Engineer: What surface of the target does this antibody Fv cover?

Analyst: A mostly helical face of a DUF3077 domain-containing protein from Pseudomonas, where acidic side chains lie among hydrophobic and small polar ones. All structures and binding effects here come from computation, not measurement.

Engineer: The target sequence is: MAGSREIALEQALIALIAAAEESDVDMHAWLGKATSYIMDSGGHFNLGSAYSVRACKEISDAHADVLTRIEAD

The starting design, numbered sequentially along each chain, is: VH: QVQLVQSGAEVKKPGASVKVSCKASGYTFTRHKLHWVRQAPGQGLEWMGRIGRKLGIVKYAPRLQDRVTMTRDTSTSTVYMELSSLRSEDTAVYYCARLTLAPGKVYWGQGTTVTVSS VL: DVVMTQSPLSLPVTLGQPASISCKSSQSLTFLGGHTFLHWFQQRPGQSPRRLIYKVSNRDSGVPDRFSGSGSGTDFTLKISRVEAEDVGVYYCMQAEQLPYTFGQGTRLEIK

Predicted starting complex, target first:
Amino acid sequence: MAGSREIALEQALIALIAAAEESDVDMHAWLGKATSYIMDSGGHFNLGSAYSVRACKEISDAHADVLTRIEAD
Amino acid sequence: QVQLVQSGAEVKKPGASVKVSCKASGYTFTRHKLHWVRQAPGQGLEWMGRIGRKLGIVKYAPRLQDRVTMTRDTSTSTVYMELSSLRSEDTAVYYCARLTLAPGKVYWGQGTTVTVSS
Amino acid sequence: DVVMTQSPLSLPVTLGQPASISCKSSQSLTFLGGHTFLHWFQQRPGQSPRRLIYKVSNRDSGVPDRFSGSGSGTDFTLKISRVEAEDVGVYYCMQAEQLPYTFGQGTRLEIK
């Protein structure tokens, strides 16, 4: 069972991605830039290599979820 | 129901321009991207570009970006594709399409034949 | 640009027999370890294209279950378990992970 913080963070991620999609952001470039921050092992935004691949996957999955919701008729 | 209805066939000479329209109905026009895809006779499909959602930001295929312009009129729910400096290799059927990337239906216009000949 | 390469380009098949179409991309289509926007379209003679499969393996509504998609990374396959006469046409894979969207060359399926 997910904790309340985890649910809130997932909601925040979905909302940020949805706002970018509805603003016609270049999502491939924008999300690619976000992952470059995550994957930069010496950077300020890397929280450890064990989490980097999973964090990128969560972003990708959230993007697909947003598209499903926005593109529903 | 969703429909994409395109303007009629065009015959053009090399060097001219063509403007094809695509009228959308049956959905909230600015919630979805609209794409243009063309198909030369006996050839495959080529993506030309798309116009975005609420802001209508346009992205073009690099091969065509110097000659193609895509615009829209939200008051009539119509997108336009204009291709300039026409060449014989631009002879093709031009489709507008609502291309979802996830679940949901994909819709294509009926196609507009553009013939470029001397 | 991501180059999509299909094989075979011509596919004669006996009615009721299986058919398989390969599609290879010039780079991985798995975005950030998650989604893969690799789609399959069918174009029957004289018609606009129709999407059959989205995101590698998901059939669109109304697509017969004899159609299936599979693959990952750079290698993808569309299979038809038992070809029927109505399946005649050209099949295209398309990647929609990055702009420009790109299609394979097409595979013409014919009944021999």

What does heavy-chain Leu101→Lys do?

Analyst: Leu101, in CDR-H3, rests against target Leu67 and hydrogen-bonds through its backbone to target Glu71. The candidate scores above the start and is carried forward. Lysine keeps both contacts, probably because its long hydrocarbon stem can stand in for leucine. Its charge may also suit this acidic neighborhood, though it forms no salt bridge.

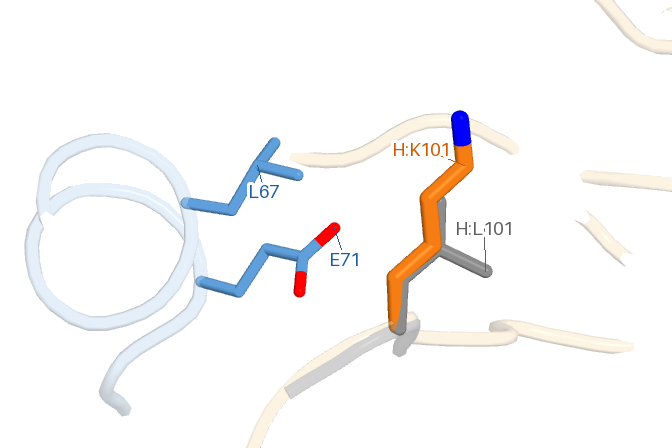
Heavy-chain Leu101→Lys beside target Leu67 and Glu71, with the old side chain gray, the new one orange and target residues blue. Dashes in these pictures mark polar contacts in a single prediction; the discussion ignores those that don't recur across predictions.

Engineer: And heavy-chain Arg53→Ser?

Analyst: This CDR-H2 arginine forms salt bridges with target Glu21 and Glu71, hydrogen-bonds to Glu21 and Asp24, and leans on Ile70. Serine scores far below the best design so far. No reliable binding pose emerges, plausibly because serine has neither the reach nor the charge for those glutamates.

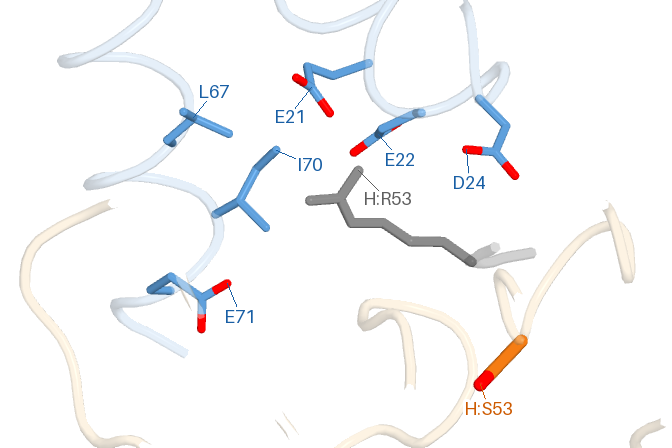
Heavy-chain Arg53→Ser with target Glu21, Asp24, Ile70 and Glu71.

Engineer: How about light-chain Leu32→Met?

Analyst: In CDR-L1, Leu32 touches target Leu31, Thr35, Cys56 and Ser60, and shares a backbone hydrogen bond with Lys57. The two versions score about level, so leucine stays. Methionine retains target Thr35 and Cys56 while light-chain Phe31 settles against Ser60, which may offset the lost contacts.

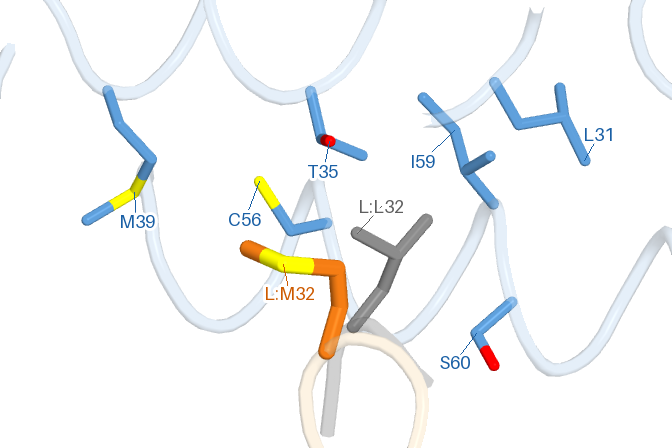
Light-chain Leu32→Met among target Leu31, Thr35, Cys56 and Ser60.

Engineer: What happens with heavy-chain Arg53→Gly?

Analyst: That removes the side chain spanning target Glu21, Ile70 and Glu71. It scores below the best design so far, and the complex cannot be modelled with confidence. Lost charge pairing and packing are the likely cause.

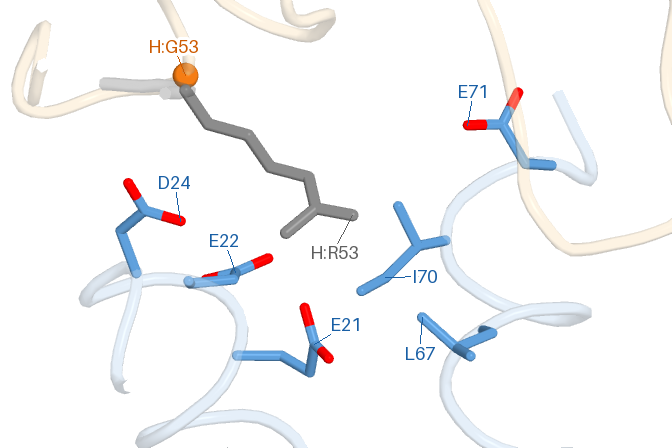
Heavy-chain Arg53→Gly near target Glu21, Ile70 and Glu71.

Engineer: And light-chain His35→Asn?

Analyst: His35, in CDR-L1, lies against target Ser60, His63 and Ala64, with hydrogen bonds to Ser60 and His63. Asparagine scores above it and is kept alongside heavy-chain Lys101. It hydrogen-bonds to target Ser60, both side chain and backbone, and to Asp61, suggesting that a compact amide fits this polar spot. Elsewhere, heavy-chain Lys33 and Arg50 gain salt bridges to target Asp24, which may contribute.

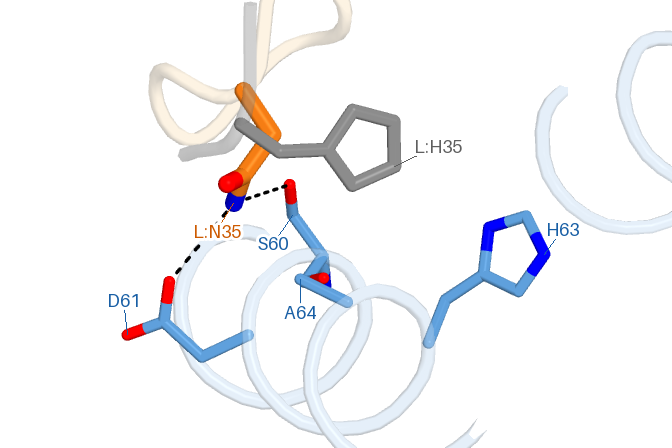
Light-chain His35→Asn beside target Ser60, Asp61, His63 and Ala64.

Engineer: What about heavy-chain Ile57→Asn?

Analyst: Ile57, in CDR-H2, sits against target Asp24. The candidate scores on a par with the best design so far and is not adopted. Asparagine makes the same contact, so a hydrophobic residue seems unnecessary here. The bridge from heavy-chain Lys33 to target Asp24 disappears without evident net cost.

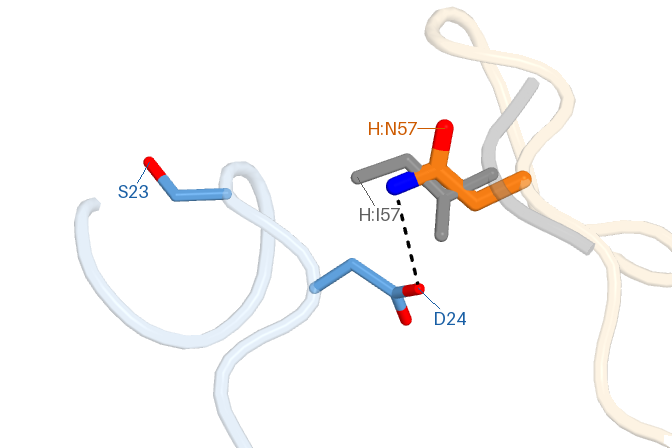
Heavy-chain Ile57→Asn next to target Ser23 and Asp24.

Engineer: How does heavy-chain Arg53→Lys fare?

Analyst: At this stage the arginine pairs with target Glu21 and Glu71 and touches Ile70. Lysine scores far below it. The new side chain bridges target Glu21 and Glu22, leaving Ile70 and Glu71, and heavy-chain Lys101 and Ala102 lose their backbone hydrogen bonds to Glu71. Positive charge alone appears insufficient; arginine's length and flat guanidinium group probably matter too.

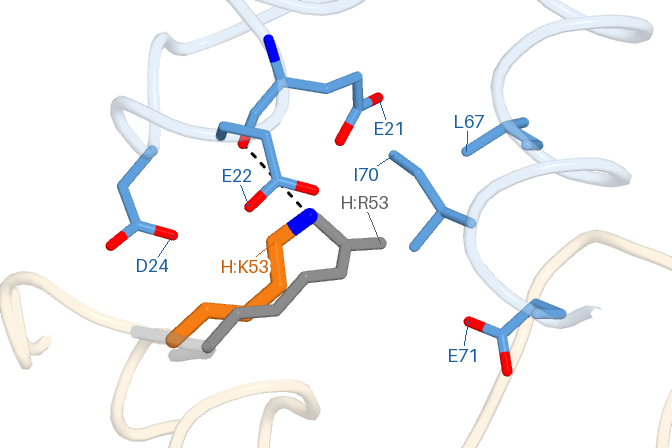
Heavy-chain Arg53→Lys with target Glu21, Glu22, Ile70 and Glu71.

Engineer: And heavy-chain Arg53→Trp?

Analyst: An aromatic ring system replaces the same link to target Glu21, Ile70 and Glu71. This candidate scores far below the best design so far and yields no trustworthy pose. Bulk presumably cannot substitute for a flexible, charged side chain among these acids.

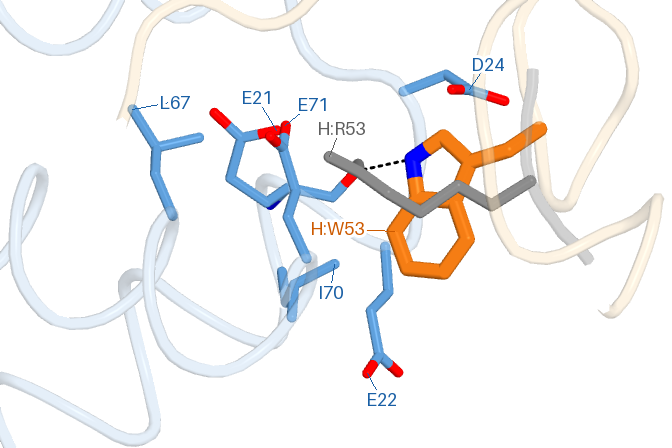
Heavy-chain Arg53→Trp beside target Glu21, Ile70 and Glu71.

Engineer: What does light-chain Glu97→Leu do?

Analyst: Glu97, in CDR-L3, touches and hydrogen-bonds to target His28. With leucine, the design scores far below the best design so far. Its placement is too uncertain to read contacts from, but a nonpolar side chain may be a poor partner for that histidine.

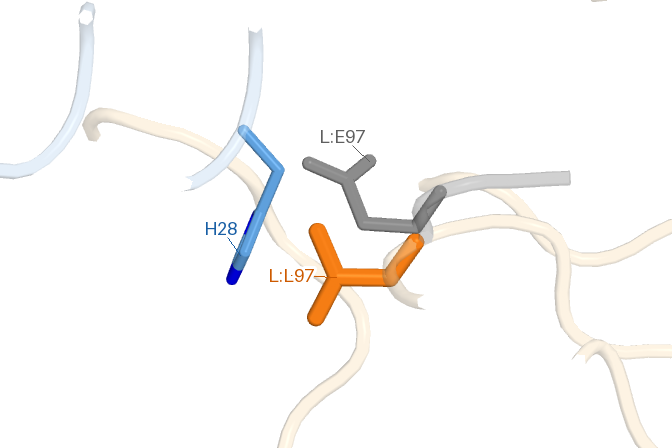
Light-chain Glu97→Leu next to target His28.

Engineer: How about light-chain Phe31→Ile?

Analyst: This CDR-L1 ring rests on target Leu31. The result is essentially unchanged, and phenylalanine remains. Isoleucine instead meets target His28, Gly32 and Thr35, so this stretch of helix seems to accept different hydrophobic shapes.

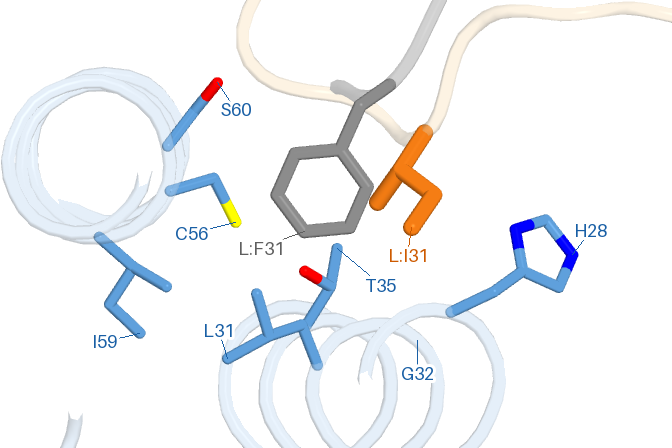
Light-chain Phe31→Ile among target His28, Leu31, Gly32 and Thr35.

Engineer: And heavy-chain Lys59→Ser?

Analyst: Lys59, in CDR-H2, only grazes target Asp24. Serine scores below lysine. It has no lasting contact with the target, and heavy-chain Lys33 and Arg50 both lose their bridges to Asp24. The lysine may help maintain a positive cluster around that aspartate despite making little direct contact.

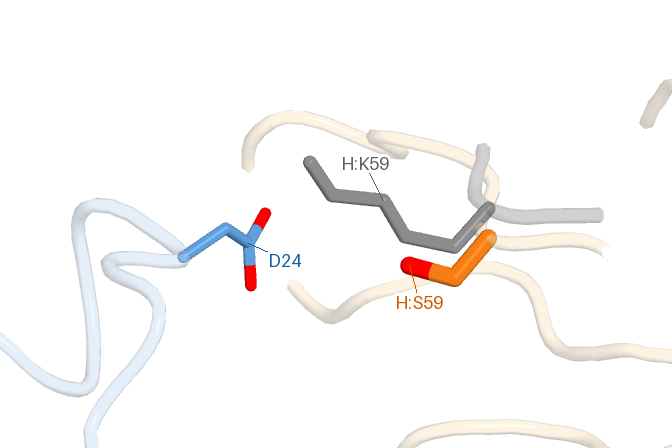
Heavy-chain Lys59→Ser with target Asp24.

Engineer: What happens with heavy-chain Ala102→Gly?

Analyst: Ala102, in CDR-H3, contacts target Leu67 and bonds through its backbone to Glu71. The candidate scores far above the best design so far and takes its place. Glycine keeps the hydrogen bond but gives up the Leu67 contact, and heavy-chain Arg53 loses its Glu71 bridge. Meanwhile, light-chain Leu32 regains target Thr35, and light-chain Asn35 adds a backbone bond to target Ser60. Removing the methyl group may let the loop settle more comfortably, but the contacts alone don't explain so large a gain.

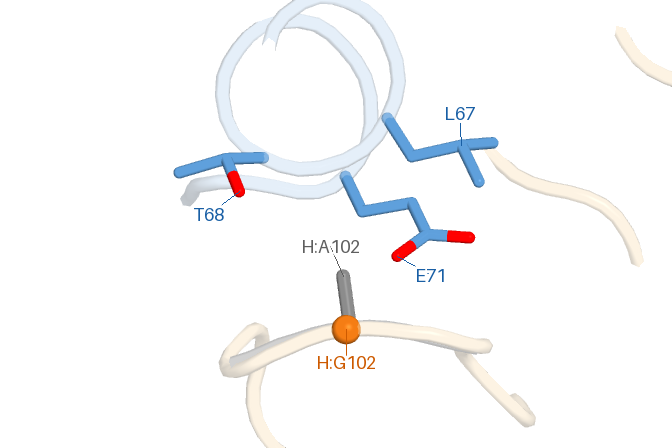
Heavy-chain Ala102→Gly beside target Leu67, Thr68 and Glu71.

Engineer: What about heavy-chain Arg50→Leu?

Analyst: Arg50, in CDR-H2, forms a salt bridge with target Asp24. The mutation scores below the best design so far. Leucine finds no stable partner, and light-chain Glu97 lets go of target His28. Heavy-chain Arg53 and Ile57 gain backbone bonds to Asp24, which apparently do not compensate.

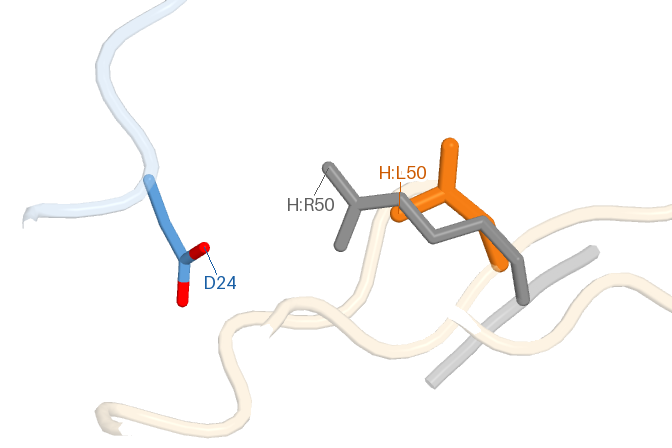
Heavy-chain Arg50→Leu with target Asp24.

Engineer: And light-chain Glu97→Leu, now with heavy-chain Gly102 present?

Analyst: The glutamate still lies against target His28 and hydrogen-bonds to it. Leucine again scores far below glutamate. This time it is modelled touching His28 without the hydrogen bond, and heavy-chain Arg50 loses its bridge to target Asp24. That suggests packing alone is not enough here.

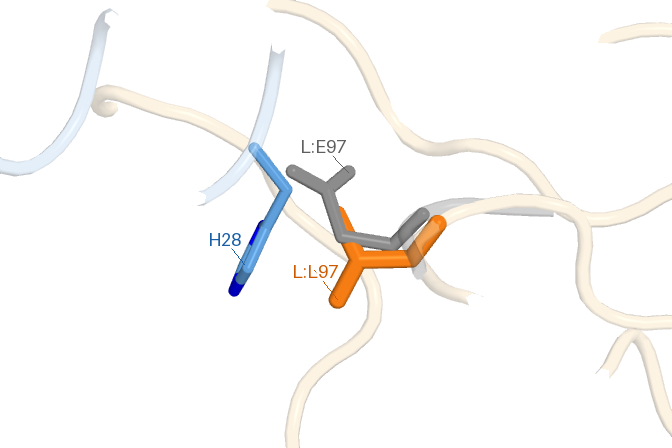
Light-chain Glu97→Leu beside target His28.

Engineer: How does heavy-chain Arg50→Lys fare?

Analyst: It swaps the arginine paired with target Asp24 for a shorter positive residue. The candidate scores below the best design so far, so arginine stays. Like leucine, lysine holds no steady target contact, although heavy-chain Arg53 gains a backbone bond to Asp24. The bridge probably depends on arginine's reach and geometry as well as its charge.

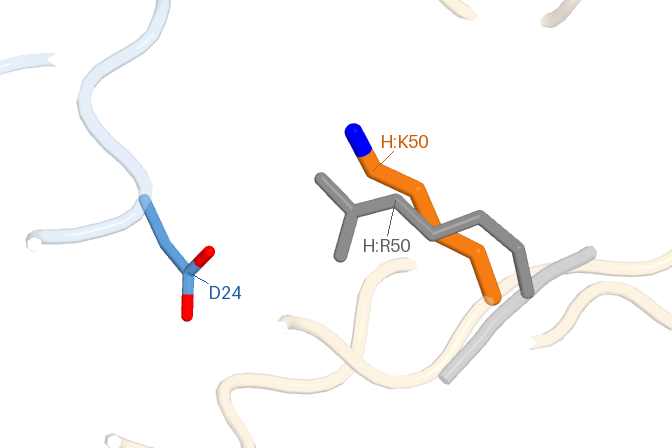
Heavy-chain Arg50→Lys with target Asp24.

Engineer: Which design is best overall?

Analyst: The one combining heavy-chain Leu101→Lys/Ala102→Gly with light-chain His35→Asn. It scores far above the start, and its interface is predicted with confidence.

Its sequence is: VH: QVQLVQSGAEVKKPGASVKVSCKASGYTFTRHKLHWVRQAPGQGLEWMGRIGRKLGIVKYAPRLQDRVTMTRDTSTSTVYMELSSLRSEDTAVYYCARLTKGPGKVYWGQGTTVTVSS VL: DVVMTQSPLSLPVTLGQPASISCKSSQSLTFLGGNTFLHWFQQRPGQSPRRLIYKVSNRDSGVPDRFSGSGSGTDFTLKISRVEAEDVGVYYCMQAEQLPYTFGQGTRLEIK

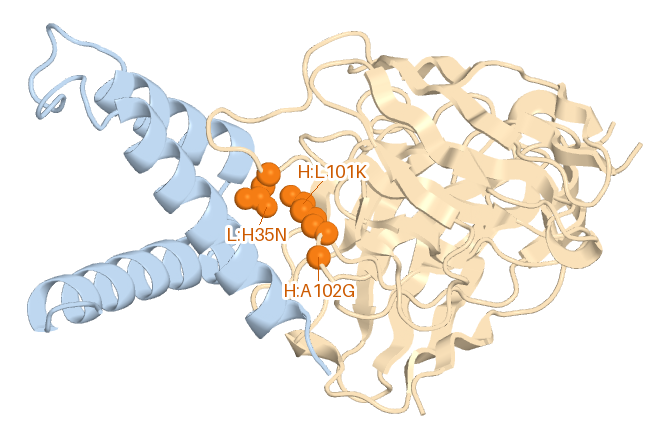
The whole final complex, with the target pale blue, the binder pale orange and side chains that differ from the start as orange spheres.

Engineer: So what does this target want from a binder?

Analyst: Facing target Glu21 and Asp24, the predictions favor heavy-chain Arg53 and Arg50, with Lys59 in support. Along target Leu67 and Glu71, they favor heavy-chain Lys101 and Gly102: a long positive side chain followed by a residue with none, both bonding through the backbone. On the light chain, they favor polar partners, Asn35 for target Ser60 and Asp61, and Glu97 for target His28.

There is more latitude at light-chain positions 31 and 32, where the hydrophobic alternatives tried score about level, and at heavy-chain position 57, which tolerates asparagine. For predicted binding, avoid replacing either arginine, even with lysine, trimming heavy-chain Lys59 to serine, or trading the hydrogen bond of light-chain Glu97 for purely hydrophobic contact.